Editing a nanobody against a YtkA-like domain

A glutamate flanked by leucines sits amid the site that this nanobody covers on its target, a YtkA-like domain-containing protein from Truepera radiovictrix. All structures here are predicted, and every outcome is a computed judgement of the interface rather than a measurement.

Target sequence: MLLLCAPLSACRPPEAASGAGSVQNPPGVRVSLELPNPPAVGPAEVLVYVLDGSEGVSEAQVTVTGNMTHAGMEPVIAEAQELEPGLYSVPDFDLNMAGDWLLTAEVTLPDGARASADRPISVPGG

Starting nanobody: QVQLVESGGGLVQAGGTLKLSCAASGSISSFTVMAWYRQAPGKQRELVASITSYGFTIYADSVKGRFTISKDNAENTLYLRMNSLKPEDTAVYYCKAIWLLGGVYYDYWGQGTQVTVSS

Co-folded model of the target and the binder:
């Protein structure tokens, strides 16, 4: 059954998506970013979990954006895939440059509400 | 090929306790996530609990506070401790593991172990 909580609620103007990399999460909703392996230049596995209380939230839309403060670098953006309820992944996020990155997970929940989390990381030169 | 073998199922009275084990043939520290799913007759398979390689856990609301997922990397074994069992917990319980190889996720499933909770 594919009842994507398709974006009926997300048909609103995407004001929140354009305004910031972080929004206040709905009560009880937590978003976290984890990197299972130490970051290095190249593809990196990025995990995003989306919880409501202790229960994983299925069918969310999850986008991971990586930004650096270095001049001339464009953001790296990837859509995460759902591995199981509440766990999403980008298996090969392109950490294409050494330096300090801010990774942001932006989540649209099935009811249209938005949630996010930031994770700063340092990618060593190599 | 990864193999997952569940054990510890059986018949138990309501309010009772069981501990399920899932033995893996590969190093479980390498899996992105391991999980317990269950399937009652005529129903879809559902997540019961999961644990990531770094110990983060997710539980279904129906089992929260009663079930505990854990893993032992040295024994290559995933566990599910089930307390305060109810008849609605009756199902076949499946171990699942997800492994990332070459940029692709692969799902591995065990054969299942039956849990029956009598009222």
């Amino acid at each position: 059954m594919l009842l994507l909580c398709a974006p009926l609620s997300a048909c609103r103007p995407p004001e929140a998506a354009s305004g910031a990399g972080s929004v206040q999460n709905p009560p009880g909703v937590r978003v976290s970013l984890e990197l299972p392996n130490p970051p290095a230049v190249g593809p990196a596995e990025v995990l995003v979990y989306v919880l409501d209380g202790s229960e994983g939230v299925s069918e969310a839309q999850v986008t991971v954006t990586g930004n650096m403060t270095h001049a001339g670098m464009e953001p790296v953006i990837a859509e995460a895939q759902e591995l199981e309820p509440g766990l999403y992944s980008v298996p090969d996020f392109d950490l294409n440059m050494a330096g300090d990155w801010l990774l942001t997970a932006e989540v649209t929940l099935p009811d249209g509400a938005r949630a996010s989390a930031d994770r700063p990381i340092s990618v060593p030169g190599g | 090929q990864v193999q997952l073998v569940e054990s510890g199922g059986g018949l138990v009275q309501a309010g009772g306790t069981l501990k399920l084990s899932c033995a893996a043939s590969g190093s479980i520290s390498s899996f992105t996530v391991m999980a317990w799913y269950r399937q009652a007759p005529g129903k879809q398979r559902e997540l019961v609990a999961s644990i990531t390689s770094y110990g983060f856990t997710i539980y279904a609301d129906s089992v929260k506070g009663r079930f505990t997922i854990s893993k032992d990397n040295a024994e290559n074994t995933l566990y599910l401790r089930m307390n305060s069992l109810k008849p609605e917990d009756t199902a076949v319980y499946y171990c699942k593991a997800i492994w990332l190889l070459g940029g692709v996720y692969y799902d591995y499933w065990g054969q299942g172990t039956q849990v029956t909770v009598s009222s």

That glutamate is the target's Glu84, which accepts a hydrogen bond from the binder's framework Tyr37. Numbering runs sequentially along each chain, not by an antibody scheme. Each candidate edits the reference, meaning the best design so far, and is compared with it.

1. Q: In CDR1, Val33 rests on the target's Glu84 and Leu87, and Ala35 grazes Glu84. What do Val33Lys and Ala35Arg do? A: The candidate ranks far lower, and the model cannot place it reliably. Positive charge looks attractive beside a glutamate, but these long side chains may not fit where small ones sat.

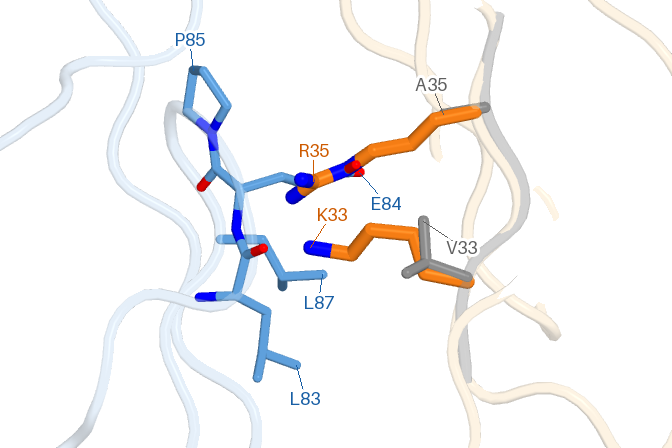
Val33Lys and Ala35Arg are overlaid on the earlier pose near target Glu84 and Leu87, with old side chains gray, new ones orange and target residues blue. Throughout, dashed lines are the polar contacts of just the one model drawn; the description keeps to bonds found in a majority of the models.

2. Q: Thr32 in CDR1 hydrogen-bonds to the target's Glu45 and lies against its Leu47, while Ile58 in CDR2 covers target Leu51 and Gly86. How do Thr32Arg and Ile58Tyr fare? A: By the model, binding becomes much less likely, and no trustworthy pose emerges. Both edits enlarge a contacting residue, so crowding is plausible at either spot.

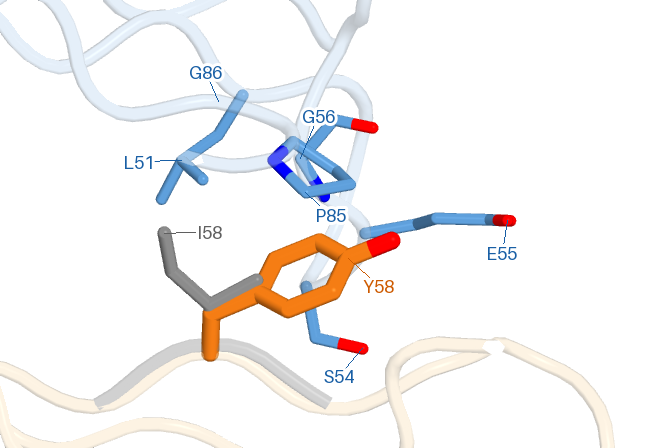
Ile58Tyr is overlaid on the earlier pose near target Leu51 and Gly86.

3. Q: Ser53 in CDR2 brushes the target's Pro36. In CDR3, Ile98 touches target Leu83, Leu100 meets target Glu45 and Pro91, and Tyr105 spans target Gln81, Leu83 and Pro91 while hydrogen-bonding to Glu45 and Ser89. What follows from Ser53Gly, Ile98Thr, Leu100Phe and Tyr105Trp? A: The set is predicted to be harmless, and the reference stays. Trp105 covers much of the same patch without the hydrogen bonds, Phe100 keeps Pro91, and positions 53 and 98 contribute little contact. Binder Thr32 loses its bond to Glu45, but it and Val33 gain Leu83, so nonpolar packing may compensate.

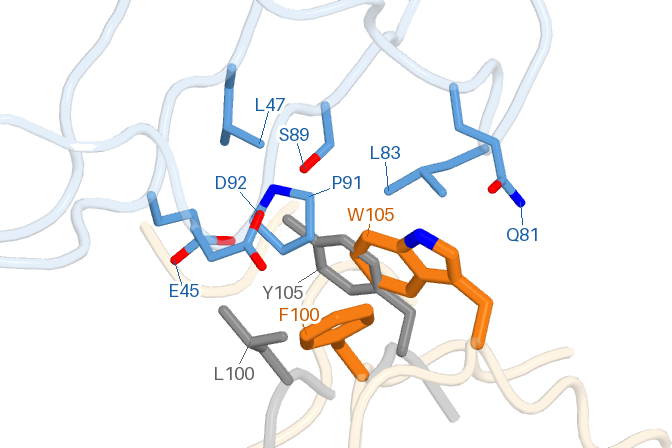
Tyr105Trp and Leu100Phe are shown with target Glu45, Leu83, Ser89 and Pro91.

4. Q: Thr32 and Leu100 both contact the target's Glu45, while Ser50 and Thr52 in CDR2 skim its Glu84 and Leu87, respectively. What about Thr32Ile, Ser50Thr, Thr52Val and Leu100Val? A: Together they are predicted to be very harmful, leaving the pose uncertain. Lost hydroxyls at 32 and 52 or a shorter reach at 100 could matter, but their effects cannot be separated.

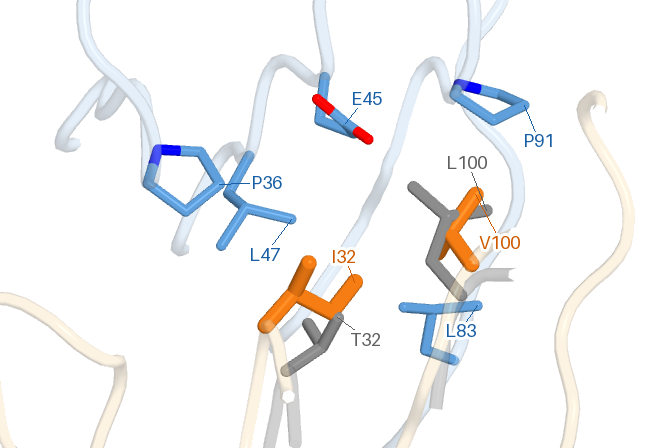
Thr32Ile and Leu100Val appear beside target Glu45, Leu47 and Pro91.

5. Q: Leu100 and Tyr105 share the target's Glu45 and Pro91. How does Leu100Tyr with Tyr105Glu compare? A: It ranks far lower, with no dependable placement. Glu105 is the likelier cause, since it removes a broad ring and brings negative charge toward Glu45, whereas candidate 3 tolerates a ring at 100.

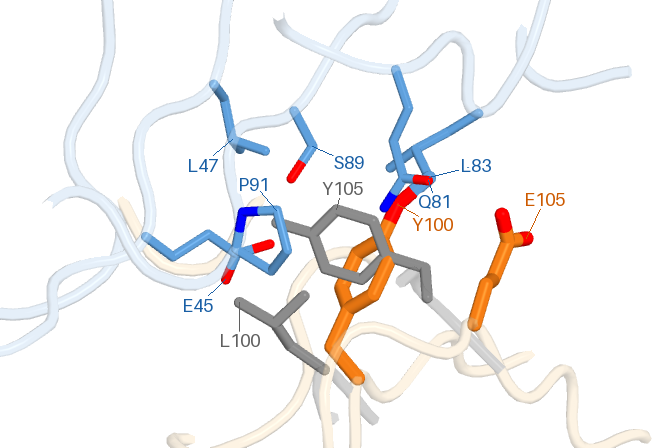
Tyr105Glu and Leu100Tyr are drawn with target Glu45, Leu83 and Pro91.

6. Q: Ser50 lies at the edge of the target's Glu84, and Gly103 in CDR3 just reaches its Pro91. What happens with Ser50Lys and Gly103Trp? A: The candidate is far less likely to bind, by the model, which finds no convincing pose. Lysine may fit poorly beside Glu84 despite its charge, or the loop may need glycine's flexibility.

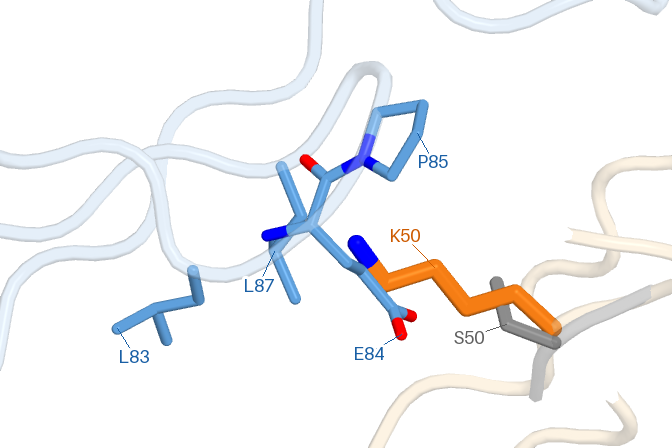
Ser50Lys is overlaid on the earlier pose near target Glu84.

7. Q: In CDR2, Tyr54 leans on the target's Pro36 and Phe56 on its Tyr49 and Leu51, while Ile98 and Tyr105 share its Leu83. Where do Tyr54Phe, Phe56Met, Ile98Lys and Tyr105Trp lead? A: They lead to a much lower rank and an unresolved pose. Trp105 is tolerated in candidate 3, so suspicion falls on the lost hydroxyl at 54, the lost ring at 56 or the charge beside Leu83.

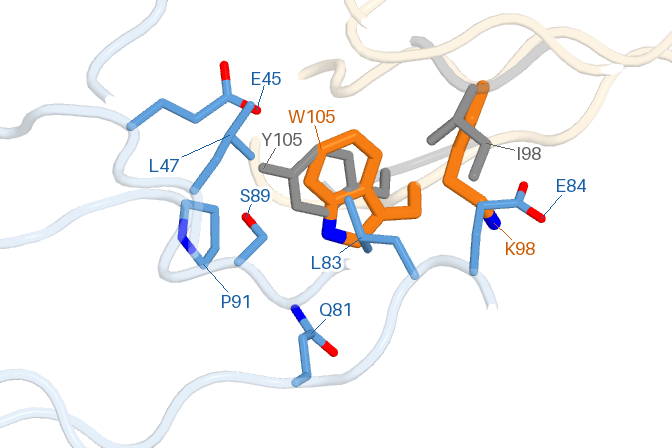
Tyr105Trp and Ile98Lys are shown near target Leu83, Glu84 and Ser89.

8. Q: Tyr54 contacts the target's Pro36, and Tyr105 bonds to its Glu45 and Ser89. What is the effect of Tyr54Phe with Tyr105Ile? A: The predicted harm is large, and the binder has no reliable position. Isoleucine is nonpolar but probably too small to cover the tyrosine's patch. Phe54, shared with candidate 7, may also contribute.

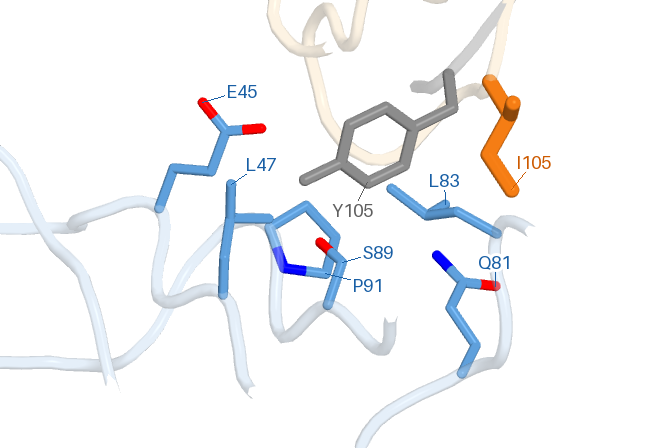
Tyr105Ile is drawn against target Gln81, Leu83, Ser89 and Pro91.

9. Q: Ser50 hardly reaches the target's Glu84, and Leu100 sits on its Glu45 and Pro91. How do Ser50Leu and Leu100Asp turn out? A: The rank is essentially unchanged, so neither edit is kept. Asp100 puts like charge near Glu45, but Leu50 now presses on Glu84. The binder's Lys96 also forms a salt bridge with Glu84, and its Thr52 hydrogen-bonds to target Tyr49, so gains may offset the repulsion.

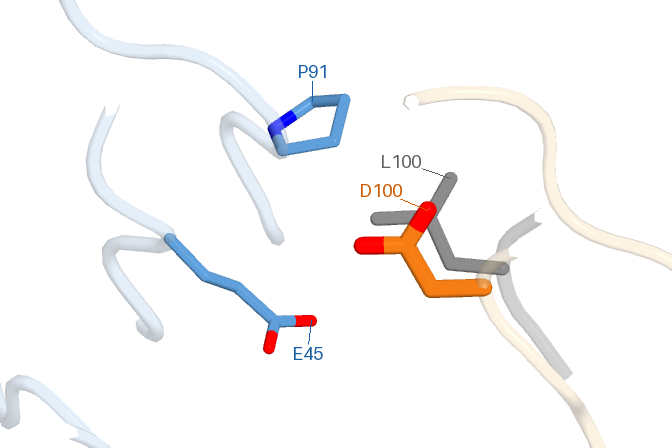
Leu100Asp is shown near target Glu45 and Pro91, with the old binder laid onto the new pose.

10. Q: With Ser50 at the fringe of the target's Glu84 and Ile58 on its Leu51 and Gly86, what do Ser50Val and Ile58Asp bring? A: Predicted binding becomes far less likely. Val50 still only grazes Glu84, and Asp58 makes just glancing contact with target Leu51, Ser54 and Gly56. Losing isoleucine's nonpolar packing probably explains the drop, which occurs even though the Lys96 salt bridge appears again.

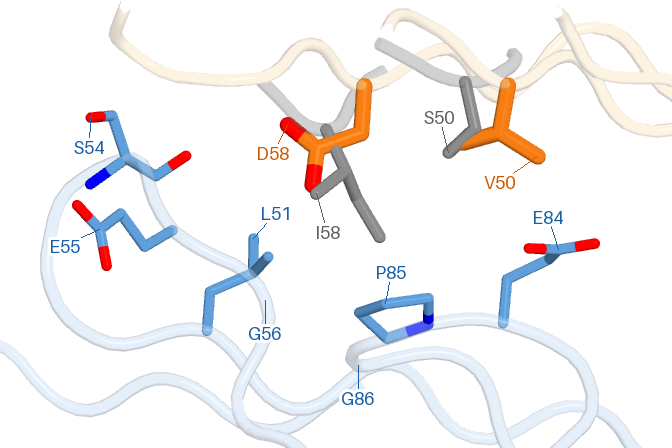
Ile58Asp and Ser50Val appear with target Leu51, Glu84 and Gly86.

11. Q: Ser50 borders the target's Glu84, and Tyr105 stretches from its Leu83 to its Pro91. How does the model treat Ser50Lys with Tyr105Asn? A: It ranks the pair far lower and cannot settle on a pose. Asparagine can hydrogen-bond but lacks the ring's reach and area. Lys50 also features in candidate 6, so either edit could be responsible.

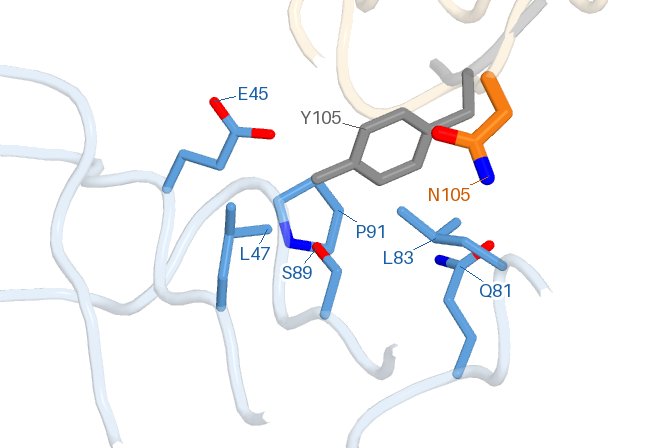
Tyr105Asn is overlaid on the earlier pose near target Glu45, Ser89 and Pro91.

12. Q: Ile98 touches the target's Leu83, while Leu101, also in CDR3, has no lasting contact. What comes of Ile98Thr and Leu101Arg? A: The candidate ranks higher and becomes the reference. Thr98 only skims target Glu84, and Arg101 stays free. Elsewhere on the binder, Lys96 pairs with Glu84, Lys64 hydrogen-bonds to target Ser54, Thr52 settles on target Leu87, and Tyr54 moves from target Pro36 to Glu34. Better seating or added positive charge near an acidic surface may help, though neither edit is tested alone.

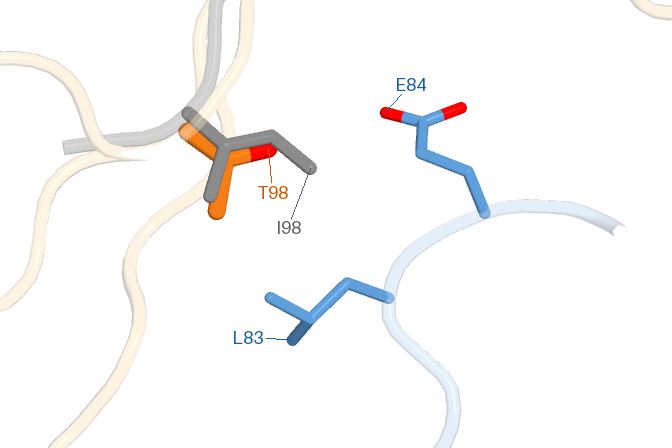
Ile98Thr is shown beside target Leu83 and Glu84.

13. Q: Ala35 brushes the target's Glu84, Tyr54 lies on its Glu34, Phe56 covers its Tyr49 and Leu51, and Tyr59 in CDR2 skims its Ser54 and Glu55. What do Ala35Tyr, Tyr54Asp, Phe56Leu and Tyr59Gly do? A: They are predicted to be severely harmful, with no credible pose. Plausible causes include crowding at 35, repulsion between Asp54 and Glu34, and the removal of CDR2's aromatic rings.

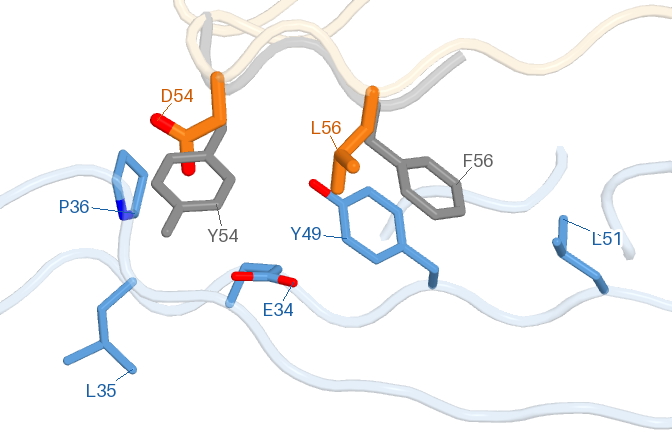
Phe56Leu and Tyr54Asp are overlaid on the earlier pose near target Glu34, Tyr49 and Leu51.

14. Q: Thr52 hydrogen-bonds to the target's Tyr49 and nestles against it and Leu87. Phe31 in CDR1, Thr57 in CDR2 and Gly102 in CDR3 make no consistent contact. How do Phe31Ile, Thr52Ser, Thr57Pro and Gly102Arg fare? A: The set is predicted to be helpful and is carried forward. Ser52 keeps the hydrogen bond, and the other new residues remain off the target. Binder Ser50 closes on Glu84, while Val33 and Thr32 gain Leu83, the latter leaving target Leu47. The edited residues' contacts do not explain the gain, which may reflect loop shape or charge.

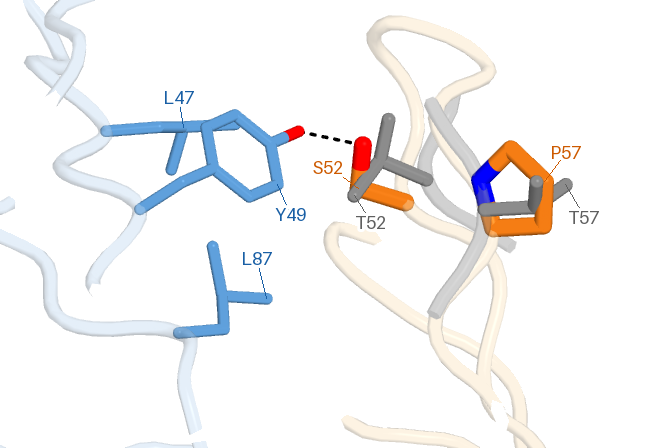
Thr52Ser and Thr57Pro are drawn with target Tyr49 and Leu87.

15. Q: Tyr54 now hydrogen-bonds to the target's Glu34, Ile58 spans its Tyr49, Leu51 and Gly86, Tyr59 brushes its Ser54 and Glu55, and Leu100 meets its Glu45 and Pro91. What results from Tyr54Pro, Ile58Thr, Tyr59Phe and Leu100Val? A: Binding is much less likely, by the model, and the pose is indeterminate. Proline cannot make the bond to Glu34, and threonine offers less nonpolar surface, though no single edit can be blamed.

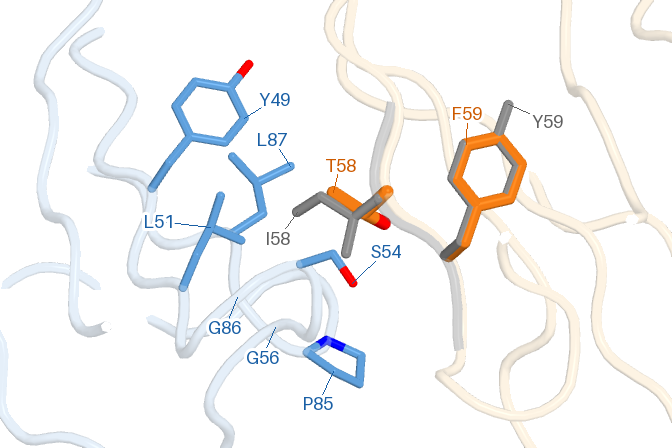
Ile58Thr and Tyr59Phe are overlaid on the earlier pose near target Leu51, Ser54 and Gly86.

The best design is candidate 14, which carries Phe31Ile, Thr52Ser, Thr57Pro, Ile98Thr, Leu101Arg and Gly102Arg. It ranks far higher than the start, and its interface is predicted with confidence.

Final nanobody: QVQLVESGGGLVQAGGTLKLSCAASGSISSITVMAWYRQAPGKQRELVASISSYGFPIYADSVKGRFTISKDNAENTLYLRMNSLKPEDTAVYYCKATWLRRGVYYDYWGQGTQVTVSS

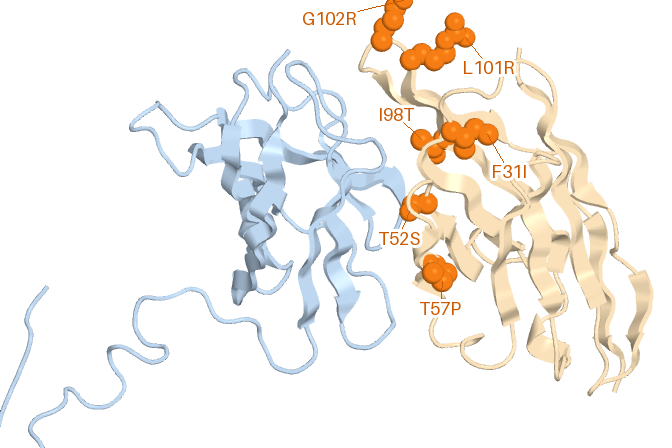
The final complex shows the target in pale blue, the binder in pale orange and side chains that differ from the start as orange spheres.

For this target, the predictions favor surrounding its Glu84 with a hydrogen bond from binder Tyr37, a salt bridge from Lys96 and compact neighbors at 33 and 35. They favor a large aromatic residue at binder position 105, over target Gln81, Leu83, Ser89 and Pro91, with tyrosine also bonding to Glu45 and Ser89. The target's Tyr49 and Leu51 suit nonpolar Phe56 and Ile58, with a small hydroxyl at 52 for Tyr49. Binder Thr32 and Tyr54 supply hydroxyls to target Glu45 and Glu34. Position 100 is more forgiving, and arginines at the noncontacting 101 and 102 accompany the gains.

Because the edits come in groups, the cautions are inferences. The predictions argue against long positive side chains at 33, 35 or 50, nonaromatic residues at 105, an acid at 58, and giving up the rings at 54 and 56.